# A helical minibinder against a bacterial BRCT domain

The surface at issue here belongs to a bacterial BRCT domain-containing protein. It takes in a loop near the target's N-terminus, a second loop with the helix that follows it, and the C-terminal end of the chain. A 92-residue minibinder was modelled across this surface, making contact through its helices 1 and 3.

Target sequence: MKDSYLVSDIFDNLSFVFTGSLEKLKRNDAKNIVELNGGRVSSSVSKNTSFLVAGSSAGSKLKKAQELGVKVITEFDFLKMIENE

Starting binder: EELTEEEEREERRVRRMVRRTTVEVYTLFAQDPDPEDILRRLEIITREVRERRRALLRRGRLNRRIARLFRNIFRVLGRAERRAERIMRRQQ

A model of the two together, with the target as the first chain:
């Protein structure tokens, strides 16, 4: 039932945090894209966060991700994960 | 119930197209959007998606899983169209 709206499952069991300003997407649209592909979006970084997507002017979330060993990617990297799979 | 290897390949191709289309649609709204340009671009995208679906149907390759993917991308396109129309109304 809840999977009936997905366009893919490439982010199944993955969680994302977005920080800073994105260039090609509004933050809420990026959230919609993650959720359409089976993933989750959180407002805070934890050790269970799969990826931090860092835009411009990233702040304390970037530092927290680095301290916790959370993988940090750019908006470009995020979009390539979707388009190239 | 079981899919042939060919059916699985087709489903993967459609999933890829749908993922790319989803990104394309959402990126239309990122900058100071011109809603008339967005609507024109959505019309082109929608026509291309319809043509892809029609081609699969003619070849007997539009199974239930693939049909669901098309329903979902048309839902994304429809929401984007209504969003652009709301922006246009606010500018008038």

Nothing was made or tested in a laboratory, so every structure and binding effect is a prediction. Each design carried one substitution in the binder and was compared with the parent sequence, meaning the best design up to that point.

## Helix 1 and the two ends of the target

We begin with R20A. The binder's R20 lay against target E83 and hydrogen-bonded to its backbone. The sequence containing R20A was predicted to bind far more loosely. Alanine made no lasting contact, and binder R16 also lost its hydrogen bond to the backbone of target E85. A methyl group was presumably too short to reach this acidic end of the target, and it had no hydrogen bond to offer.

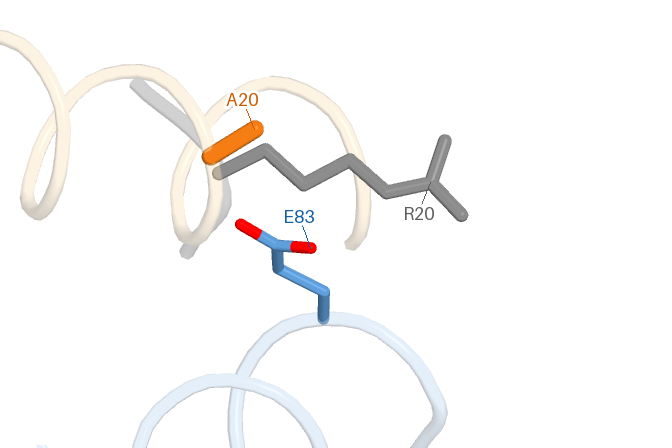
R20A beside target E83, with the old side chain in gray, the new one in orange and the target in blue. These views use one predicted model apiece and draw its polar contacts as dashes; only those that persist from model to model count as bonds in the text.

Next came V18L, at a valine that rested on target V7. Predicted binding held about level. Leucine only grazed V7, so the extra carbon apparently bought no additional hydrophobic contact.

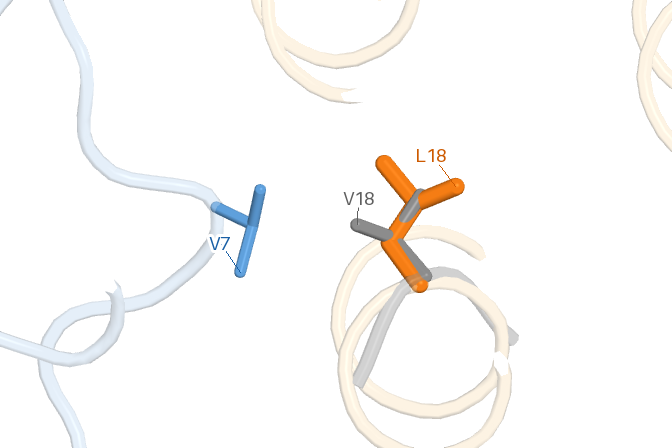
V18L beside target V7.

R15L replaced an arginine that just brushed target V7, S8 and D9. The bottom line was essentially unaffected predicted binding. Leucine settled against target S8, while binder R16 lost its bond to the E85 backbone. That gain and loss may have offset each other.

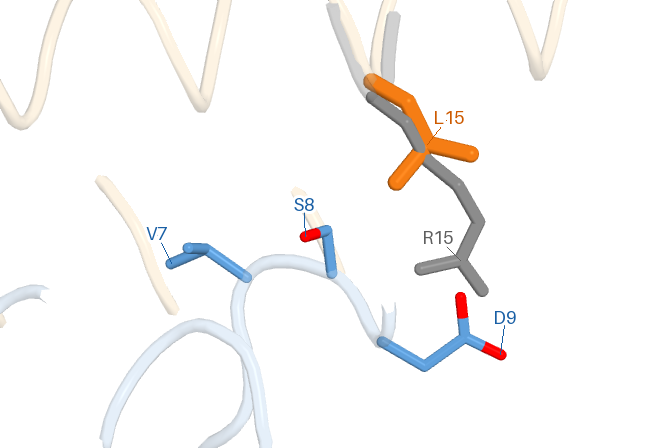
R15L with target V7, S8 and D9.

## The target's helices and their surroundings

On helix 3, R83F removed an arginine that formed a salt bridge with target D29. The binder's predicted grip was greatly loosened, and the model could no longer place it reliably. Phenylalanine has no charge to pair with a carboxylate, which suggested that the salt bridge mattered.

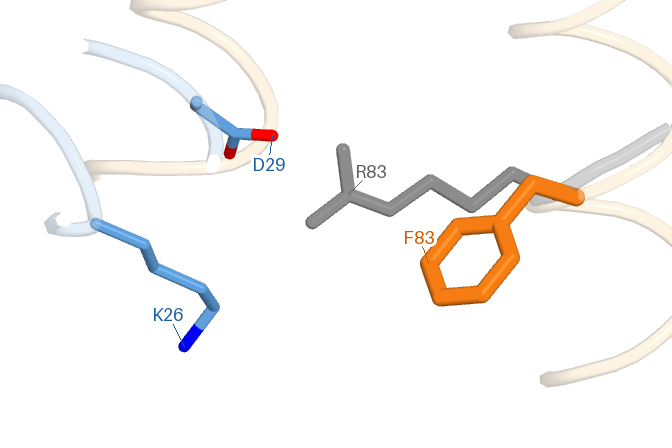
R83F, laid onto the earlier design's pose, with target K26 and D29.

R19W changed an arginine that touched target S8, I10, I82 and E85 and hydrogen-bonded to the backbones of I82 and E85. This sequence was predicted to bind much more loosely, with no dependable binding position. A rigid indole probably could not copy the way arginine threaded between the two ends of the target and presented hydrogen-bond donors at its tip.

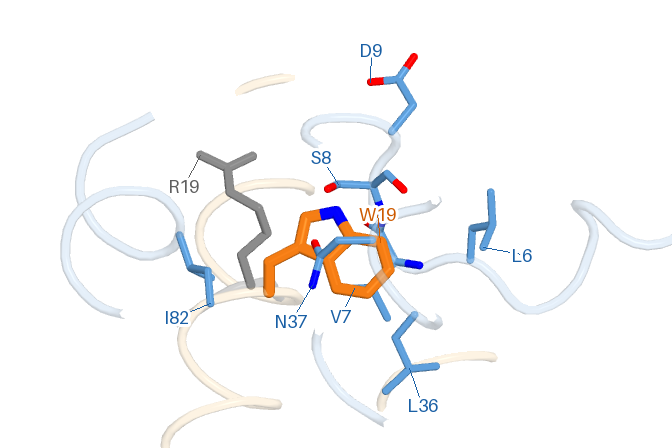
R19W, superimposed on the earlier design's pose, with target L6, V7, S8, D9, L36, N37 and I82.

With Y26N we come to a tyrosine that lay along a target helix, over D29, N32, I33 and L36. Predicted binding worsened sharply, and the arrangement of the complex became uncertain. Asparagine is small and polar, and likely could not cover I33 and L36 as the broad ring had.

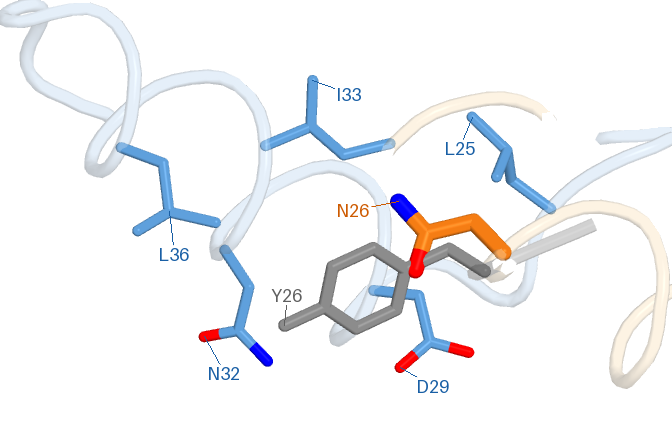
Y26N, laid onto the earlier design's pose, with target L25, D29, N32, I33 and L36.

R19P returned to the arginine that spanned target S8, I10, I82 and E85. The result was far poorer predicted binding, without a trustworthy placement. Proline lacks arginine's reach and hydrogen-bond donors, and it may also have distorted helix 1.

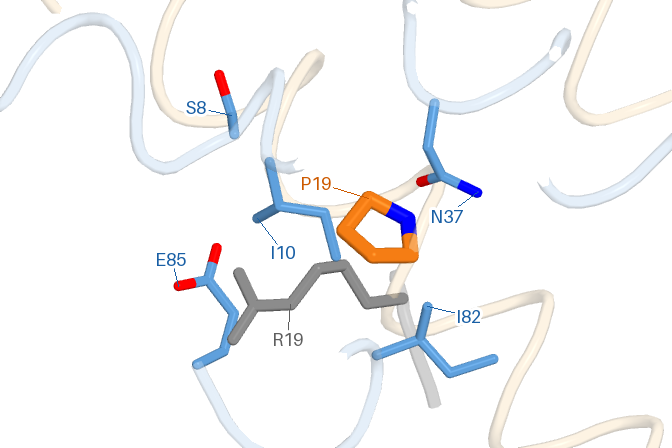
R19P with target S8, I10, N37, I82 and E85.

E7Q altered a glutamate early in helix 1 that had no persistent contact with the target. The predicted grip stayed much as it was. Glutamine made no steady contact either, so the charge at this outlying position seemed to matter little.

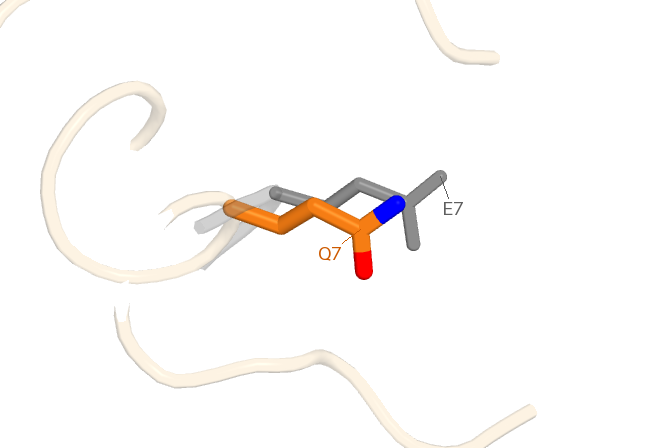
E7Q, with no target residue close enough to be drawn.

V23Y replaced a valine nestled against target L79 and I82. The sequence containing it was predicted to bind far more loosely, and no reliable complex emerged. Valine's compact hydrocarbon suited those aliphatic neighbours, whereas a tyrosine ring was probably too large for the space. None of the substitutions so far was carried forward.

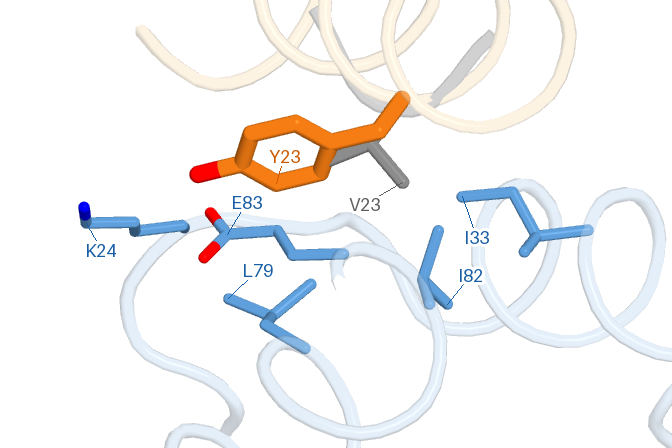
V23Y with target K24, I33, L79, I82 and E83.

## Around the target's N-terminal loop

N72I changed a helix 3 asparagine that hydrogen-bonded to the backbones of target S4 and L6 and leaned on Y5. Predicted binding improved, and this design became the parent sequence. Isoleucine gave up those bonds but lay against both Y5 and V7 of the target.

The neighbours shifted too. Binder R68 gained contact with target S4 and a bond to its backbone, and binder R15 bonded to the backbone of V7. Meanwhile, binder R16 lost its bond to E85, Y26 left target L36, and R75 left target Y5. A plausible reading is that isoleucine supplied hydrophobic contact while nearby arginines took over the hydrogen bonding to the loop.

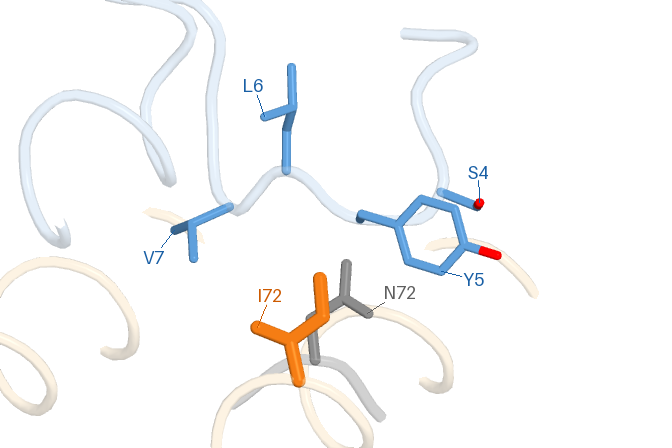
N72I with target S4, Y5, L6 and V7.

R19I was made in this new parent, where R19 touched target V7, N37, I82 and E85 and bonded to the I82 backbone. It gave much poorer predicted binding and an unresolved placement. Like tryptophan and proline, isoleucine seemed unable to stand in for a long, flexible side chain with a polar tip.

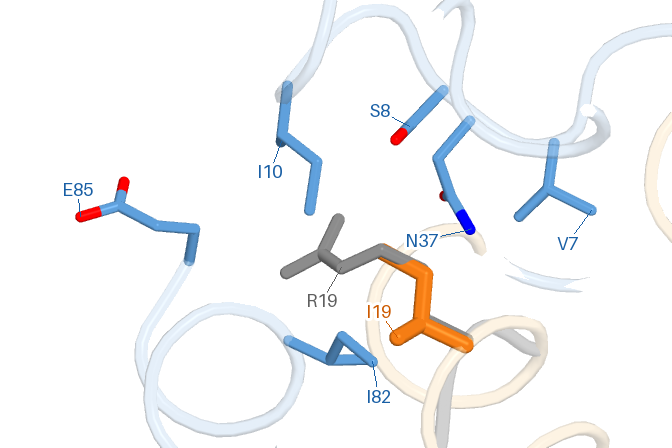
R19I, laid onto the earlier design's pose, with target V7, S8, I10, N37, I82 and E85.

R68V removed the arginine that now rested on target S4 and bonded to the backbones of S4 and L6. The predicted grip was loosened. Valine scarcely reached S4 and could make neither bond, which fitted the idea that R68 had inherited the role of N72.

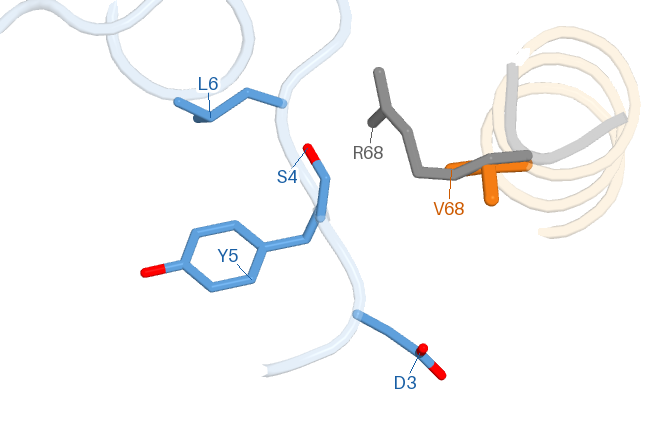
R68V with target D3, S4, Y5 and L6.

R15V addressed an arginine that, in this parent, touched target V7 and S8 and bonded to the V7 backbone. The sequence was predicted to bind far more loosely, and its position on the target was uncertain. Valine could not supply that hydrogen bond, and branching at the beta carbon tends to be unfavorable in a helix.

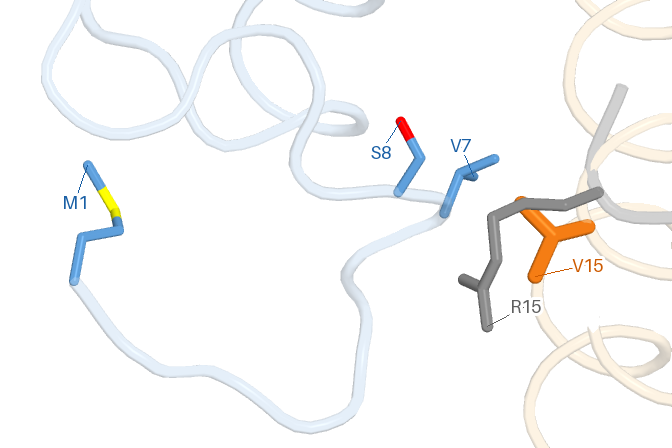
R15V with target M1, V7 and S8.

R15I put isoleucine in place of the same arginine beside target V7 and S8. Predicted binding again worsened greatly, with no convincing placement. Leucine had been tolerated here, but in the starting binder, before R15 had acquired its hydrogen bond. The difference could therefore reflect the changed parent, the beta-branching shared by valine and isoleucine, or both.

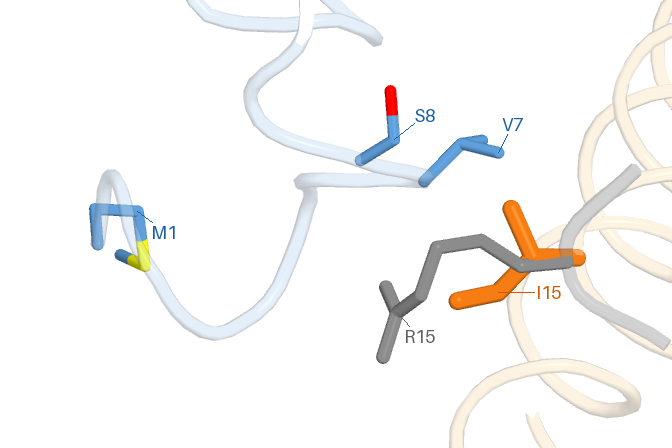
R15I with target M1, V7 and S8.

## The loops and charges bordering the interface

T27L replaced a threonine that sat against target K24 and L25. The bottom line was poorer predicted binding. Leucine touched the same residues, so the contacts did not explain the decline.

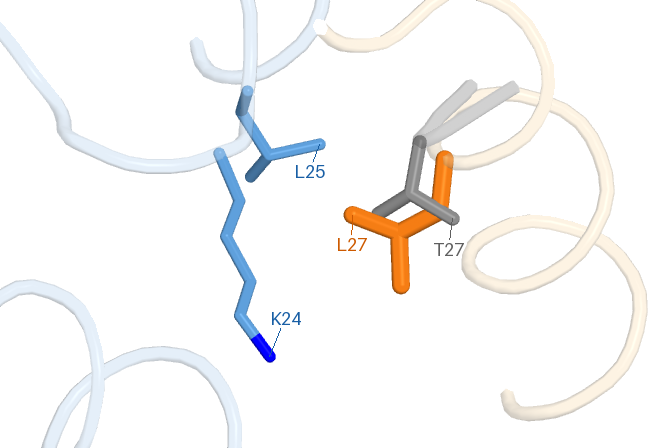
T27L with target K24 and L25.

V18Q revisited the valine resting on target V7. The predicted grip was greatly loosened, and the binder could not be positioned with any assurance. Since leucine had been accepted in the earlier parent, the likely problem was a polar amide placed against a hydrophobic side chain.

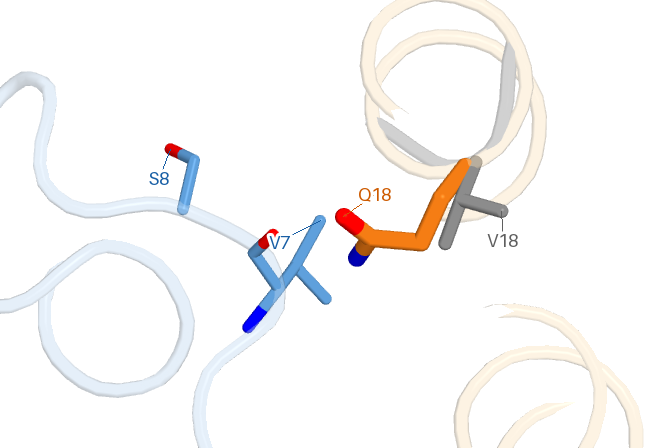
V18Q, superimposed on the earlier design's pose, with target V7 and S8.

R83E reversed the charge of the binder residue paired with target D29. This sequence was predicted to bind much more loosely. Glutamate formed no stable contact and would be expected to repel the aspartate. Together with the phenylalanine result, this pointed to a need for positive charge here.

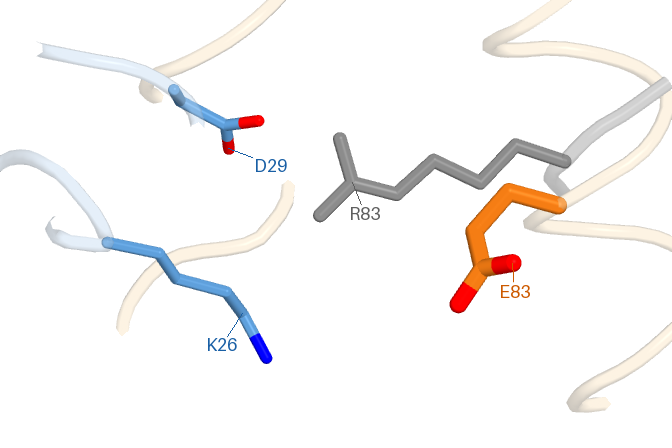
R83E with target K26 and D29.

T27Q was another substitution for the threonine beside target K24 and L25. Predicted binding held roughly steady. Glutamine kept both contacts, as leucine had, so perhaps this site next to a lysine was more comfortable with a polar side chain. The parent still carried only N72I.

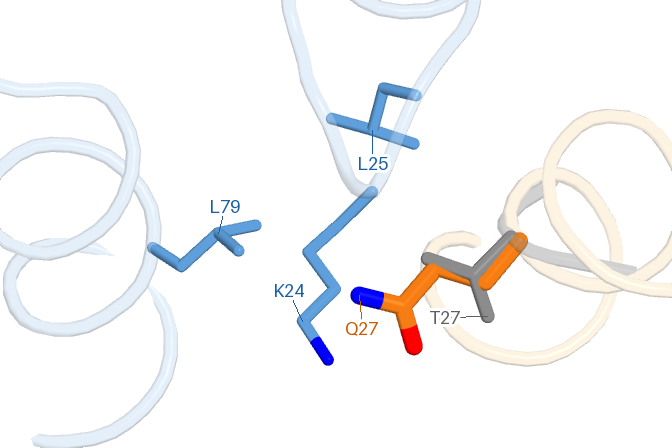
T27Q with target K24, L25 and L79.

R15Q placed glutamine where arginine touched target V7 and S8 and bonded to the V7 backbone. The outcome was improved predicted binding, and the substitution was kept. Glutamine preserved the backbone bond and the contact with S8. Elsewhere, binder R16 came to rest on target E85 and R19 gained a hydrogen bond to S8, while T27 lost touch with target L25. Glutamine has no beta branch and can donate a hydrogen bond, unlike valine or isoleucine, and its smaller, neutral side chain may have let the neighbouring arginines settle better.

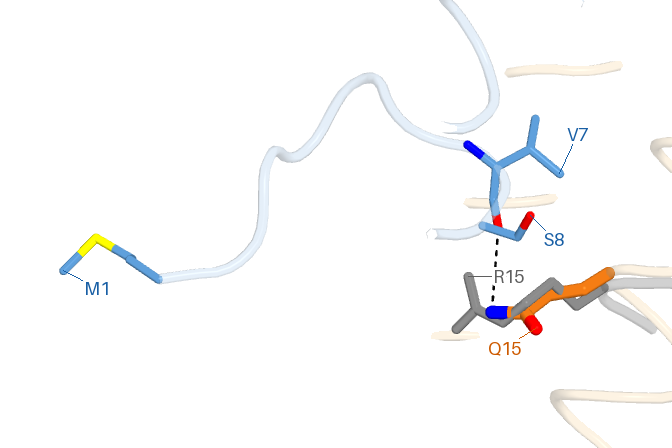
R15Q with target M1, V7 and S8.

## The whole interface

The best design overall carried R15Q/N72I. It was predicted to bind far better than the starting binder, and its interface was modelled with confidence.

Final binder: EELTEEEEREERRVQRMVRRTTVEVYTLFAQDPDPEDILRRLEIITREVRERRRALLRRGRLNRRIARLFRIIFRVLGRAERRAERIMRRQQ

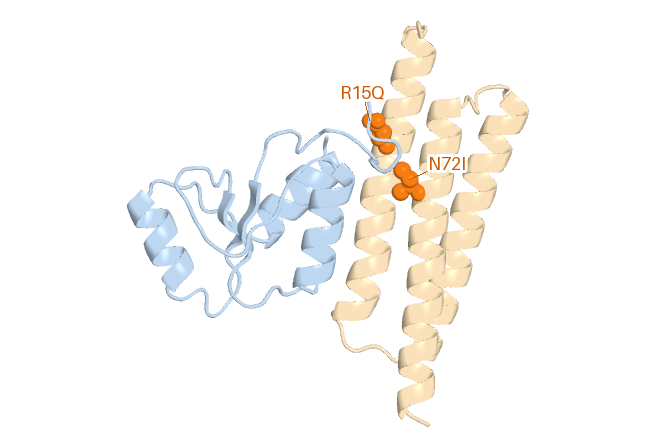
The final complex, with the target in pale blue, the binder in pale orange and the side chains that differ from the start as orange spheres.

What did this target want from a binder? At its N-terminal loop, the predictions favored hydrophobic contact flanked by backbone hydrogen bonds. Binder I72 covered target Y5 and V7, and an aliphatic residue at binder position 18 also met V7. On either side, binder Q15 bonded to the backbone of target V7, and R68 to those of S4 and L6.

At the target's C-terminal end, the predictions favored arginines at binder positions 19 and 20, reaching the backbones of I82, E83 and E85, with compact V23 against target L79 and I82. On the target helix bearing D29, they favored the broad ring of binder Y26 and the positive charge of R83. Binder position 27 accepted threonine or glutamine, and position 7 seemed to matter little.

The changes to avoid, by these predictions, were replacing the arginines at binder positions 19, 20, 68 or 83 with nonpolar residues, or placing an acid opposite target D29. Also disfavored were beta-branched hydrophobes at binder position 15, a polar amide at 18, a bulky ring at 23, a small polar residue at 26 and leucine at 27.